Changing a nanobody against a stress responsive alpha-beta barrel domain protein

The target is a stress responsive alpha-beta barrel domain protein from Gammaproteobacteria, or possibly one domain of it: MIKGAVKRNMILHIVLFTFKKPYNWSSPVALEAEEITRNHPLHISEIRGWVCGRNVADRAVAADFVVLGMFDSQQDVAAYLVHDNHQVGVEKWKAIAEWNVVDIDLNSDLSHAYGLLQSLGIK

The starting binder is a nanobody: QLQLVESGGGLVQAGGSLRLSCTASGSPYLEGWFRQGPGKEREFVAYIWVSDGDTYYADSVKGRFTISRDNAKNTLYLQMNSLKSEDTAVYYCAAIDQDGHDALVWGKGTRVTVSS

Structure prediction before any mutation:
Amino acid sequence: MIKGAVKRNMILHIVLFTFKKPYNWSSPVALEAEEITRNHPLHISEIRGWVCGRNVADRAVAADFVVLGMFDSQQDVAAYLVHDNHQVGVEKWKAIAEWNVVDIDLNSDLSHAYGLLQSLGIK
Amino acid sequence: QLQLVESGGGLVQAGGSLRLSCTASGSPYLEGWFRQGPGKEREFVAYIWVSDGDTYYADSVKGRFTISRDNAKNTLYLQMNSLKSEDTAVYYCAAIDQDGHDALVWGKGTRVTVSS
């Protein structure tokens, strides 16, 4: 058992949402989904860092919305995924969007990852 | 759609063992067991990641309970050993499907009663 020791594989959790037709940022339900997602850190203590943003690219391959979440472990990602507050967000998004997920194990190279996040103004 | 069917609950004496089963009809990627004791809120018991079998346990059950899967039968298990009266609860299987929805689906629950 290694809980409490510095054996953590920090996880960068990345989600890209793409709206289903006819939804877009003019849709009230899209604004609601965004607000719920932006507020997850107020309710979910496992979230160590959280950034959300709307796409600004005019490209066919672009998604519409991104979430970047930092977690101390895969176990904390699991706790976040099953959390009631997260599940409210899931219900709102599944009605209006599809999404893709990438979880990156940061292998304790935290200086490189933090440097990038700091240079982007992400906390 | 993802559906979950639990079985294996029952009455058992303290110190005894019981195995719960949960058969899924979809393709889960994160599965778990939760429980709700009399007059208490539902609490986490254990998770398993389907792809690599990684597990996580609540502190109250570590060393006594083991979560596992039979991938061929799409069935989740919870082996409960050294049972205590505090383990009395309705146990729920829960899962998140691989279909990209991330919605948490719950089973109906199976009752476990630990008697002295």

The site is mostly helical, running from target Q74 to K94, with target E98 and W99 joining from a strand. Target V77, A78, A79, L81 and V82 form a nonpolar patch.

Residues are the binder's unless called the target's, and numbering is sequential along each chain, without an antibody scheme. All structures and binding effects here are computed, not measured in experiments. Each step alters the template, meaning the best design so far, and is judged against it; only improvements are carried forward.

1. What follows from D to S at position 52 and A to V at position 103? D52 has no lasting target contact, and A103 grazes target Q87, V90, E91 and K94. Prediction: the pair is expected to help, and both changes enter the template. V103 rests against target K94 while S52 stays unengaged. Valine may cover the lysine's hydrocarbon stem better, though either change could be responsible.

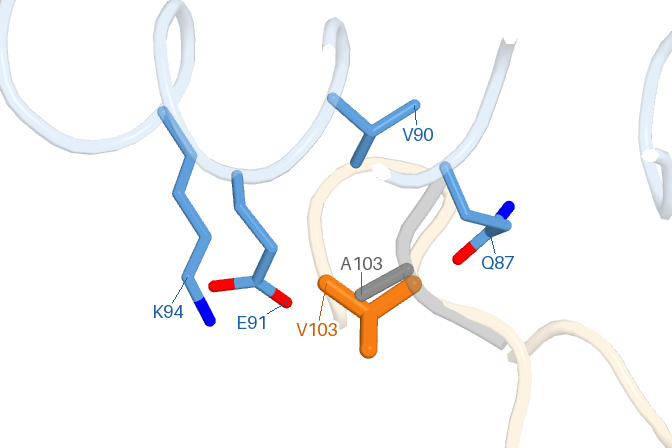
A to V at position 103, with the old side chain gray, the new one orange, and target Q87, V90, E91 and K94 blue. The close-ups each come from a single predicted structure, whose polar contacts are dashed; the text goes by what most predictions agree on, which may be fewer bonds.

2. What about D to E at position 102 and L to D at position 104? Both old residues hydrogen-bond to target Q87 through their backbones. D102 also touches target V90 and hydrogen-bonds to target W99, while L104 lies against target V82 and Q87. Prediction: this design is predicted to bind far worse. No reliable bound structure emerges. Charge beside target V82 may be costly, and glutamate may be too long.

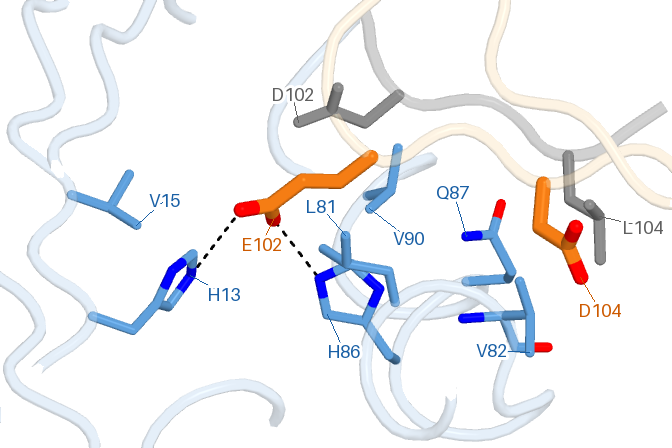
D to E at position 102 and L to D at position 104, near target L81, V82, Q87 and V90.

3. How do I to L at position 96 and V to N at position 103 fare? I96 touches target L81, and V103 target K94. Prediction: they are expected to hurt. L96 adds target V82 and N103 hydrogen-bonds to target K94, but L30 loses target L81, W49 loses target V77, and H101 loses its hydrogen bond to target E98. The local gains seem to cost fit elsewhere.

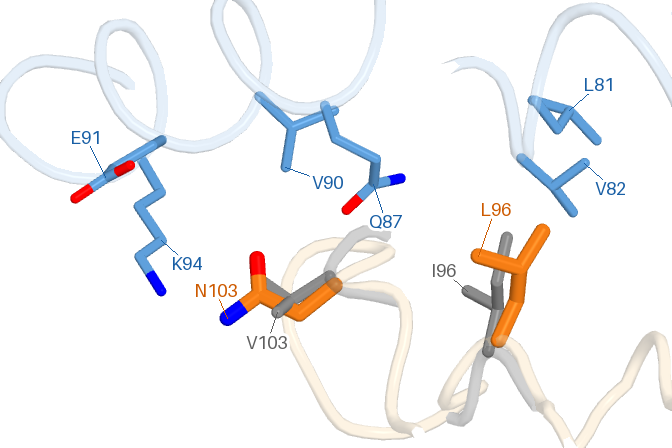
I to L at position 96 and V to N at position 103, near target L81, V82 and K94.

4. What comes of D to N at position 54 and Y to I at position 56? D54 brushes target Q74, and Y56 leans on target Q75. Prediction: much worse binding is expected. I56 still meets target Q75, but L30 loses target L81, and Y47 loses target A79 and V82. Trading a flat ring for a branched chain may disturb the surrounding packing.

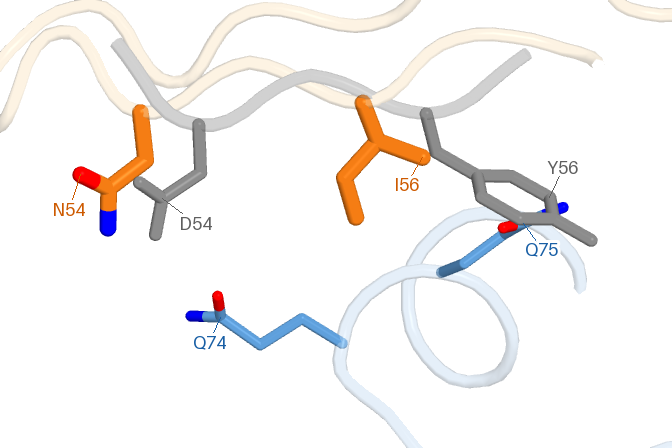
D to N at position 54 and Y to I at position 56, beside target Q74 and Q75.

5. And Y to G at position 56 with D to G at position 102? Y56 meets target Q75, and D102 meets target Q87, V90 and W99. Prediction: these are expected to hurt badly. G56 has no steady partner, and G102 keeps only the backbone bond to target Q87. Y47 trades target A79 and V82 for target Q75. Removing both side chains probably loosens two parts of the interface.

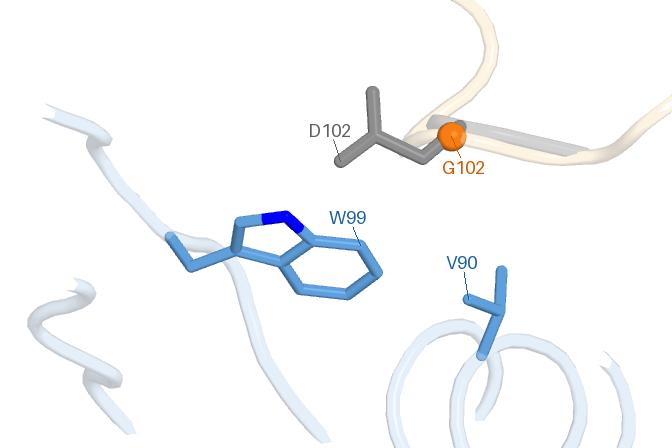
D to G at position 102, with target V90 and W99.

6. What if the same contacts, with target Q75 and target Q87, V90 and W99, undergo Y to K at position 56 and D to Y at position 102? Prediction: the variant is predicted to bind far worse. Its placement is uncertain, but a bulky ring may not fit where the small aspartate sits.

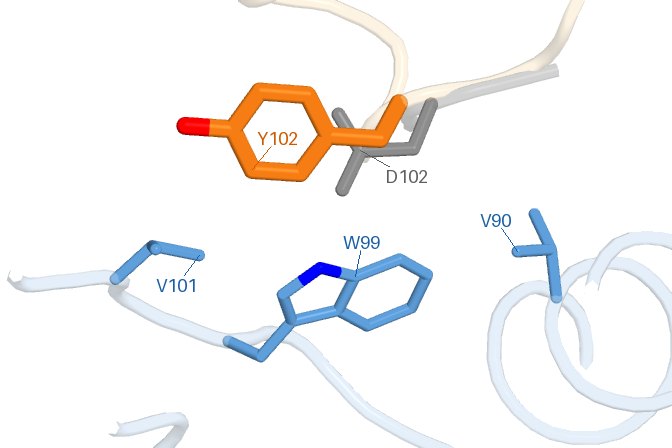
D to Y at position 102, with target V90, W99 and V101.

7. Where do D to G at position 54 and Y to T at position 56 lead? D54 skims target Q74, and Y56 contacts target Q75. Prediction: binding is expected to be worse. G54 is unengaged and T56 retains target Q75. Y47 gains packing on target Q75 and a hydrogen bond to its backbone, but leaves target V82, perhaps a poor exchange for nonpolar contact.

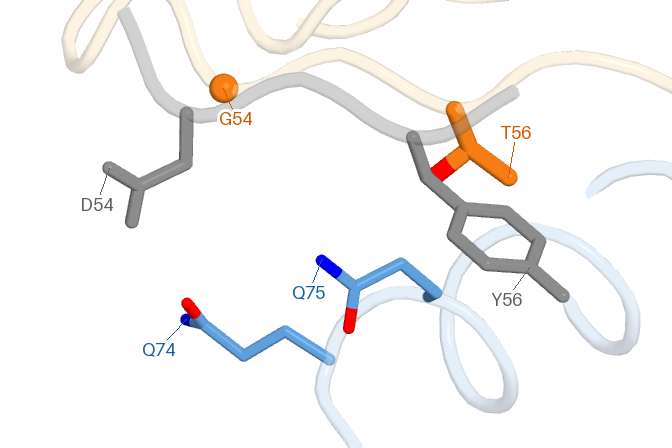
D to G at position 54 and Y to T at position 56, beside target Q74 and Q75.

8. What is the effect of D to N at position 102 and V to L at position 103? D102 engages target Q87, V90 and W99, and V103 target K94. Prediction: the pair is expected to hurt greatly. The complex cannot be modelled with confidence. Asparagine is about aspartate's size, so the lost charge may matter, though leucine's bulk could too.

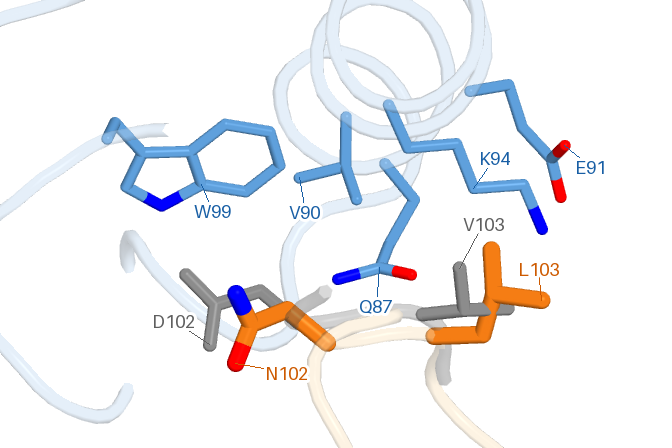
D to N at position 102 and V to L at position 103, near target Q87, K94 and W99.

9. With the same residues facing target Q87, V90, K94 and W99, what about D to S at position 102 and V to P at position 103? Prediction: far worse binding is expected. There is no dependable structure to inspect. Serine may fall short of target W99, and proline may constrain the loop awkwardly.

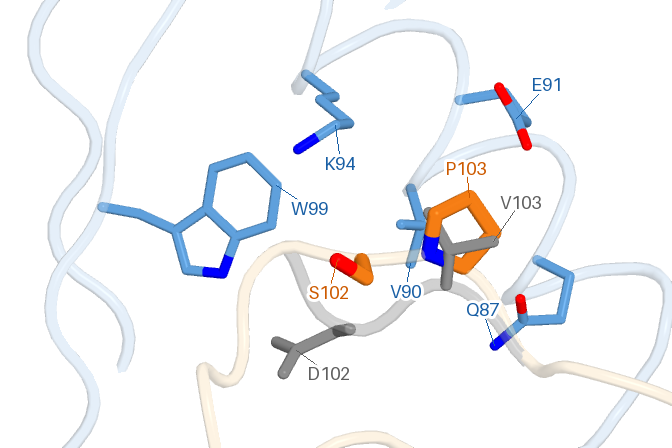
D to S at position 102 and V to P at position 103, near target Q87, K94 and W99.

10. How does D to S at position 102 combine with L to N at position 104? D102 contacts target Q87, V90 and W99, and L104 target V82 and Q87. Prediction: the combination is predicted to bind much worse. Its docking is unresolved. Besides the loss of aspartate, a polar amide probably covers target V82 less well than leucine.

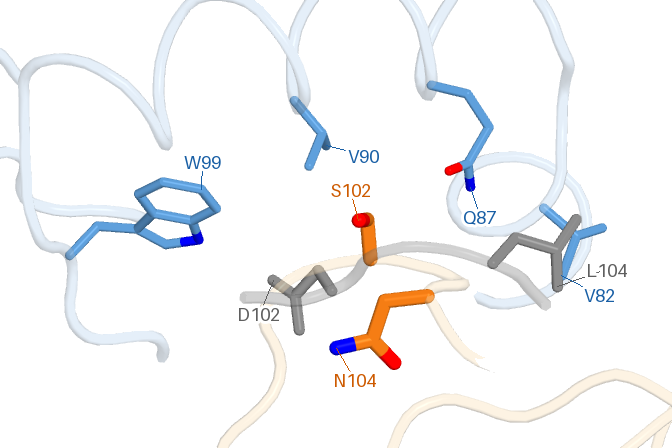
D to S at position 102 and L to N at position 104, near target V82, Q87 and W99.

11. What happens with T to S at position 55 and Y to N at position 56? T55 makes a backbone hydrogen bond to target Q75, which Y56 also touches. Prediction: this is expected to hurt. S55 loses that bond, while N56 keeps contact. Y47 bonds to the backbone of target Q75 but gives up target A79 and V82, suggesting poorer coverage of the nonpolar patch.

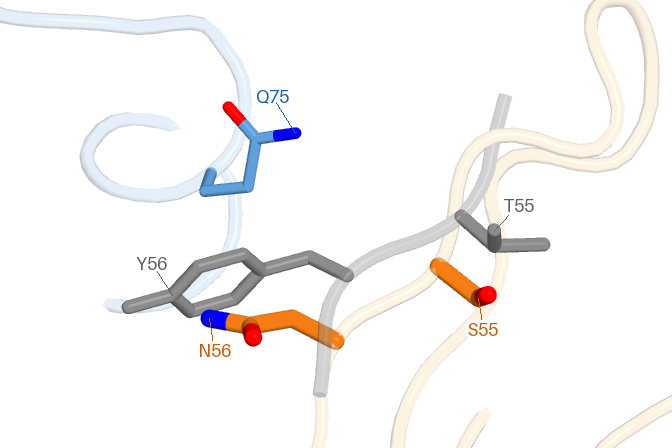
T to S at position 55 and Y to N at position 56, beside target Q75.

12. What about Y to L at position 47 and S to G at position 51? Y47 covers target A78, A79 and V82; S51 has no regular partner. Prediction: this design is predicted to bind better and becomes the template. L47 keeps target A78 and V82, and G51 stays unengaged. The contacts alone do not explain the gain; leucine may suit the nonpolar surface, or glycine may relax its loop.

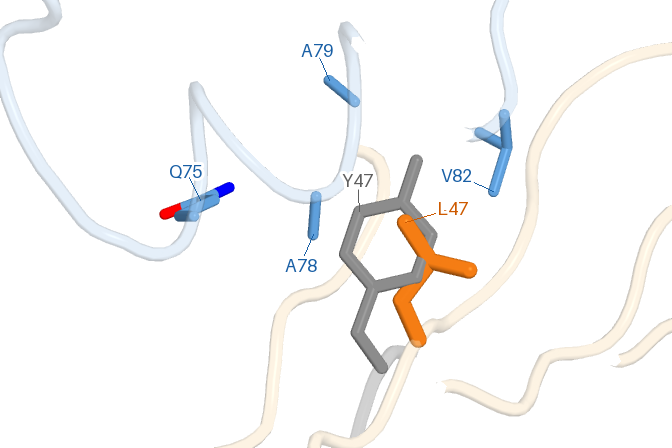
Y to L at position 47, with target Q75, A78, A79 and V82.

13. How do H to F at position 101 and V to P at position 103 play out? H101 hydrogen-bonds to target E98 and lies against it and target W99, while V103 meets target K94. Prediction: they are expected to hurt severely. No trustworthy complex results. Phenylalanine cannot supply histidine's hydrogen bond, and proline may distort the loop.

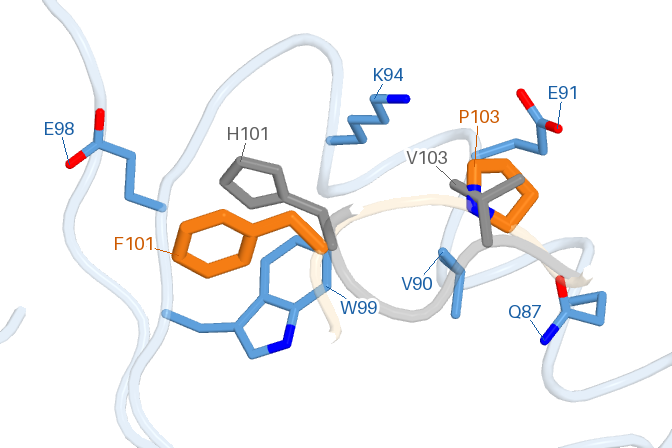
H to F at position 101 and V to P at position 103, near target K94, E98 and W99.

14. What follows from L to V at both positions 30 and 47? L30 touches target A78 and L81, and L47 target A78 and V82. Prediction: the nanobody is predicted to bind far worse. Its position on the target is unclear, possibly because the shorter valines cannot reach the helix.

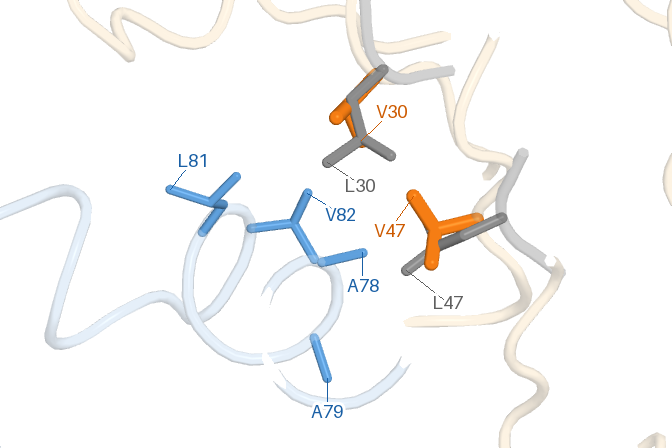
L to V at positions 30 and 47, with target A78, A79, L81 and V82.

15. And Y to T at position 56 with L to V at position 104? Y56 meets target Q75, and L104 target V82 and Q87. Prediction: worse binding is expected. The same partners remain, as does the backbone bond to target Q87, so the contacts offer no explanation. Smaller side chains may simply fill the space less snugly.

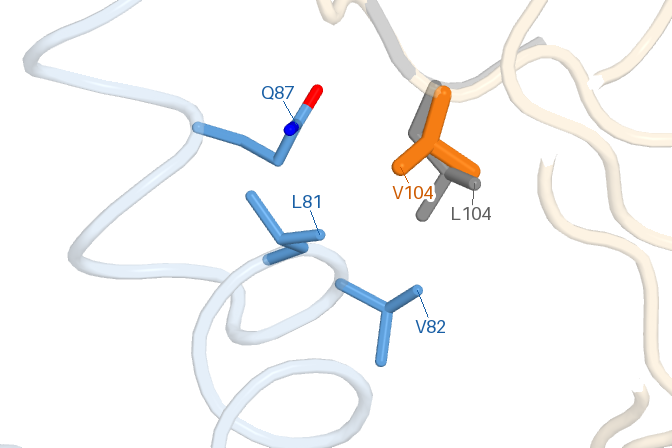
L to V at position 104, with target L81, V82 and Q87.

16. What comes of Y to F at position 29 and I to Y at position 96? Y29 only grazes target L81, whereas I96 sits against it. Prediction: the changes are expected to hurt a great deal. No convincing bound arrangement appears; a ring at position 96 may crowd the helix.

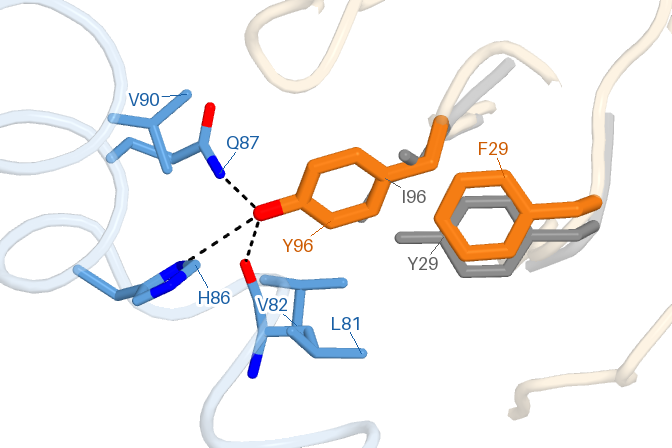
Y to F at position 29 and I to Y at position 96, near target L81, V82 and Q87.

17. How about L to S at position 30 and I to F at position 96? Both old residues touch target L81, and L30 also reaches target A78. Prediction: this variant is predicted to bind much worse. Its contacts cannot be assigned reliably. Serine may leave nonpolar surface uncovered, while phenylalanine may overfill the space beside it.

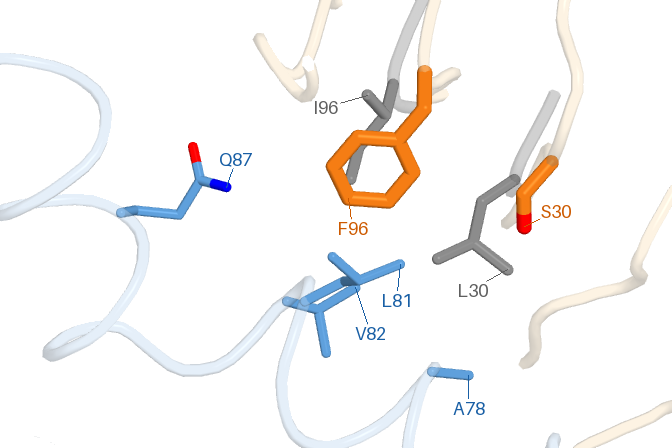
L to S at position 30 and I to F at position 96, near target A78, L81 and V82.

18. What happens with T to H at position 55 and D to E at position 97? In the present template, neither T55 nor D97 touches the target consistently. Prediction: the pair is expected to help, and the template takes both. H55 and E97 make no lasting contact either, leaving the gain unexplained, though an effect on loop shape is possible.

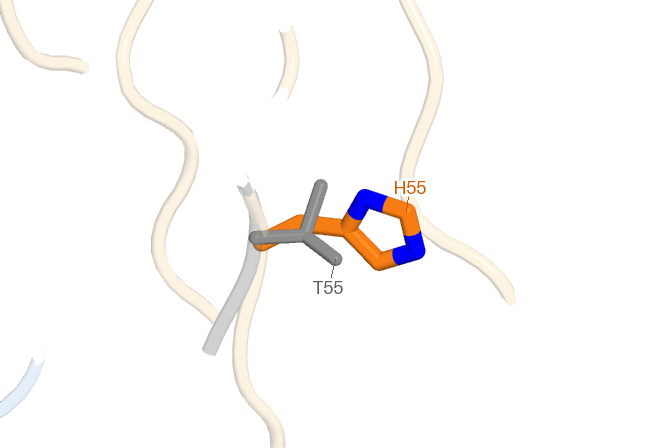
T to H at position 55, with no target residue near enough to draw.

19. Where do L to Y at position 47 and V to P at position 103 lead? L47 covers target A78 and V82, and V103 target K94. Prediction: far worse binding is expected. Y47 regains target A79, P103 touches target E91 and K94, and H101 bonds to the backbone of target W99. However, D102 loses its hydrogen bonds to target Q87 and W99, and W49 its bond to the backbone of target Q74. Proline may misalign its neighbour, consistent with steps 9 and 13.

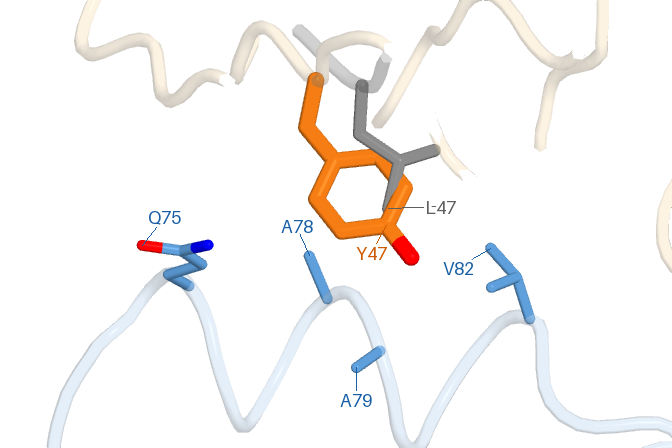
L to Y at position 47, with target Q75, A78, A79 and V82.

The best design is the template from step 18: QLQLVESGGGLVQAGGSLRLSCTASGSPYLEGWFRQGPGKEREFVALIWVGSGDHYYADSVKGRFTISRDNAKNTLYLQMNSLKSEDTAVYYCAAIEQDGHDVLVWGKGTRVTVSS

It carries Y to L at position 47, S to G at 51, D to S at 52, T to H at 55, D to E at 97 and A to V at 103. It is predicted to bind far better than the start, with a confidently modelled interface.

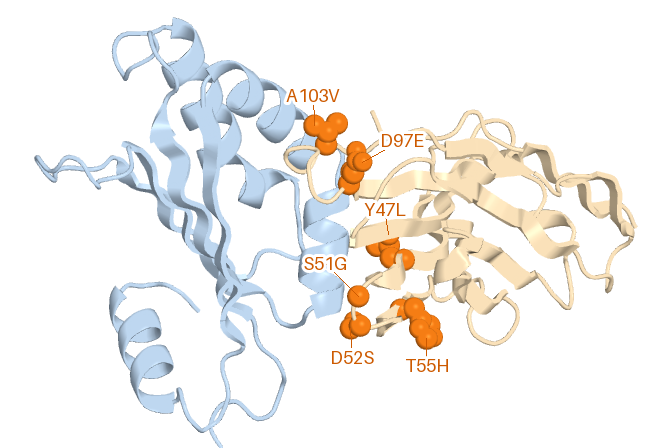
The final complex, with the target pale blue, the binder pale orange and the changed side chains as orange spheres.

What, then, does this target want? The predictions favor nonpolar cover for target V77, A78, L81 and V82, supplied by L30, F34, L47, W49, I96 and L104. They favor tyrosine at position 56 against target Q75, histidine at 101 bonding to target E98, aspartate at 102 bonding to target Q87 and W99, and valine at 103 against target K94. The final model also has a salt bridge from R42 to target D84, which no step tests.

The predictions disfavor designs that replace Y56 or D102, shorten L30, put aromatic rings at position 96 or proline at 103, or make position 104 smaller or polar. Because every step pairs two changes, these are patterns across designs, and no single change's share is established.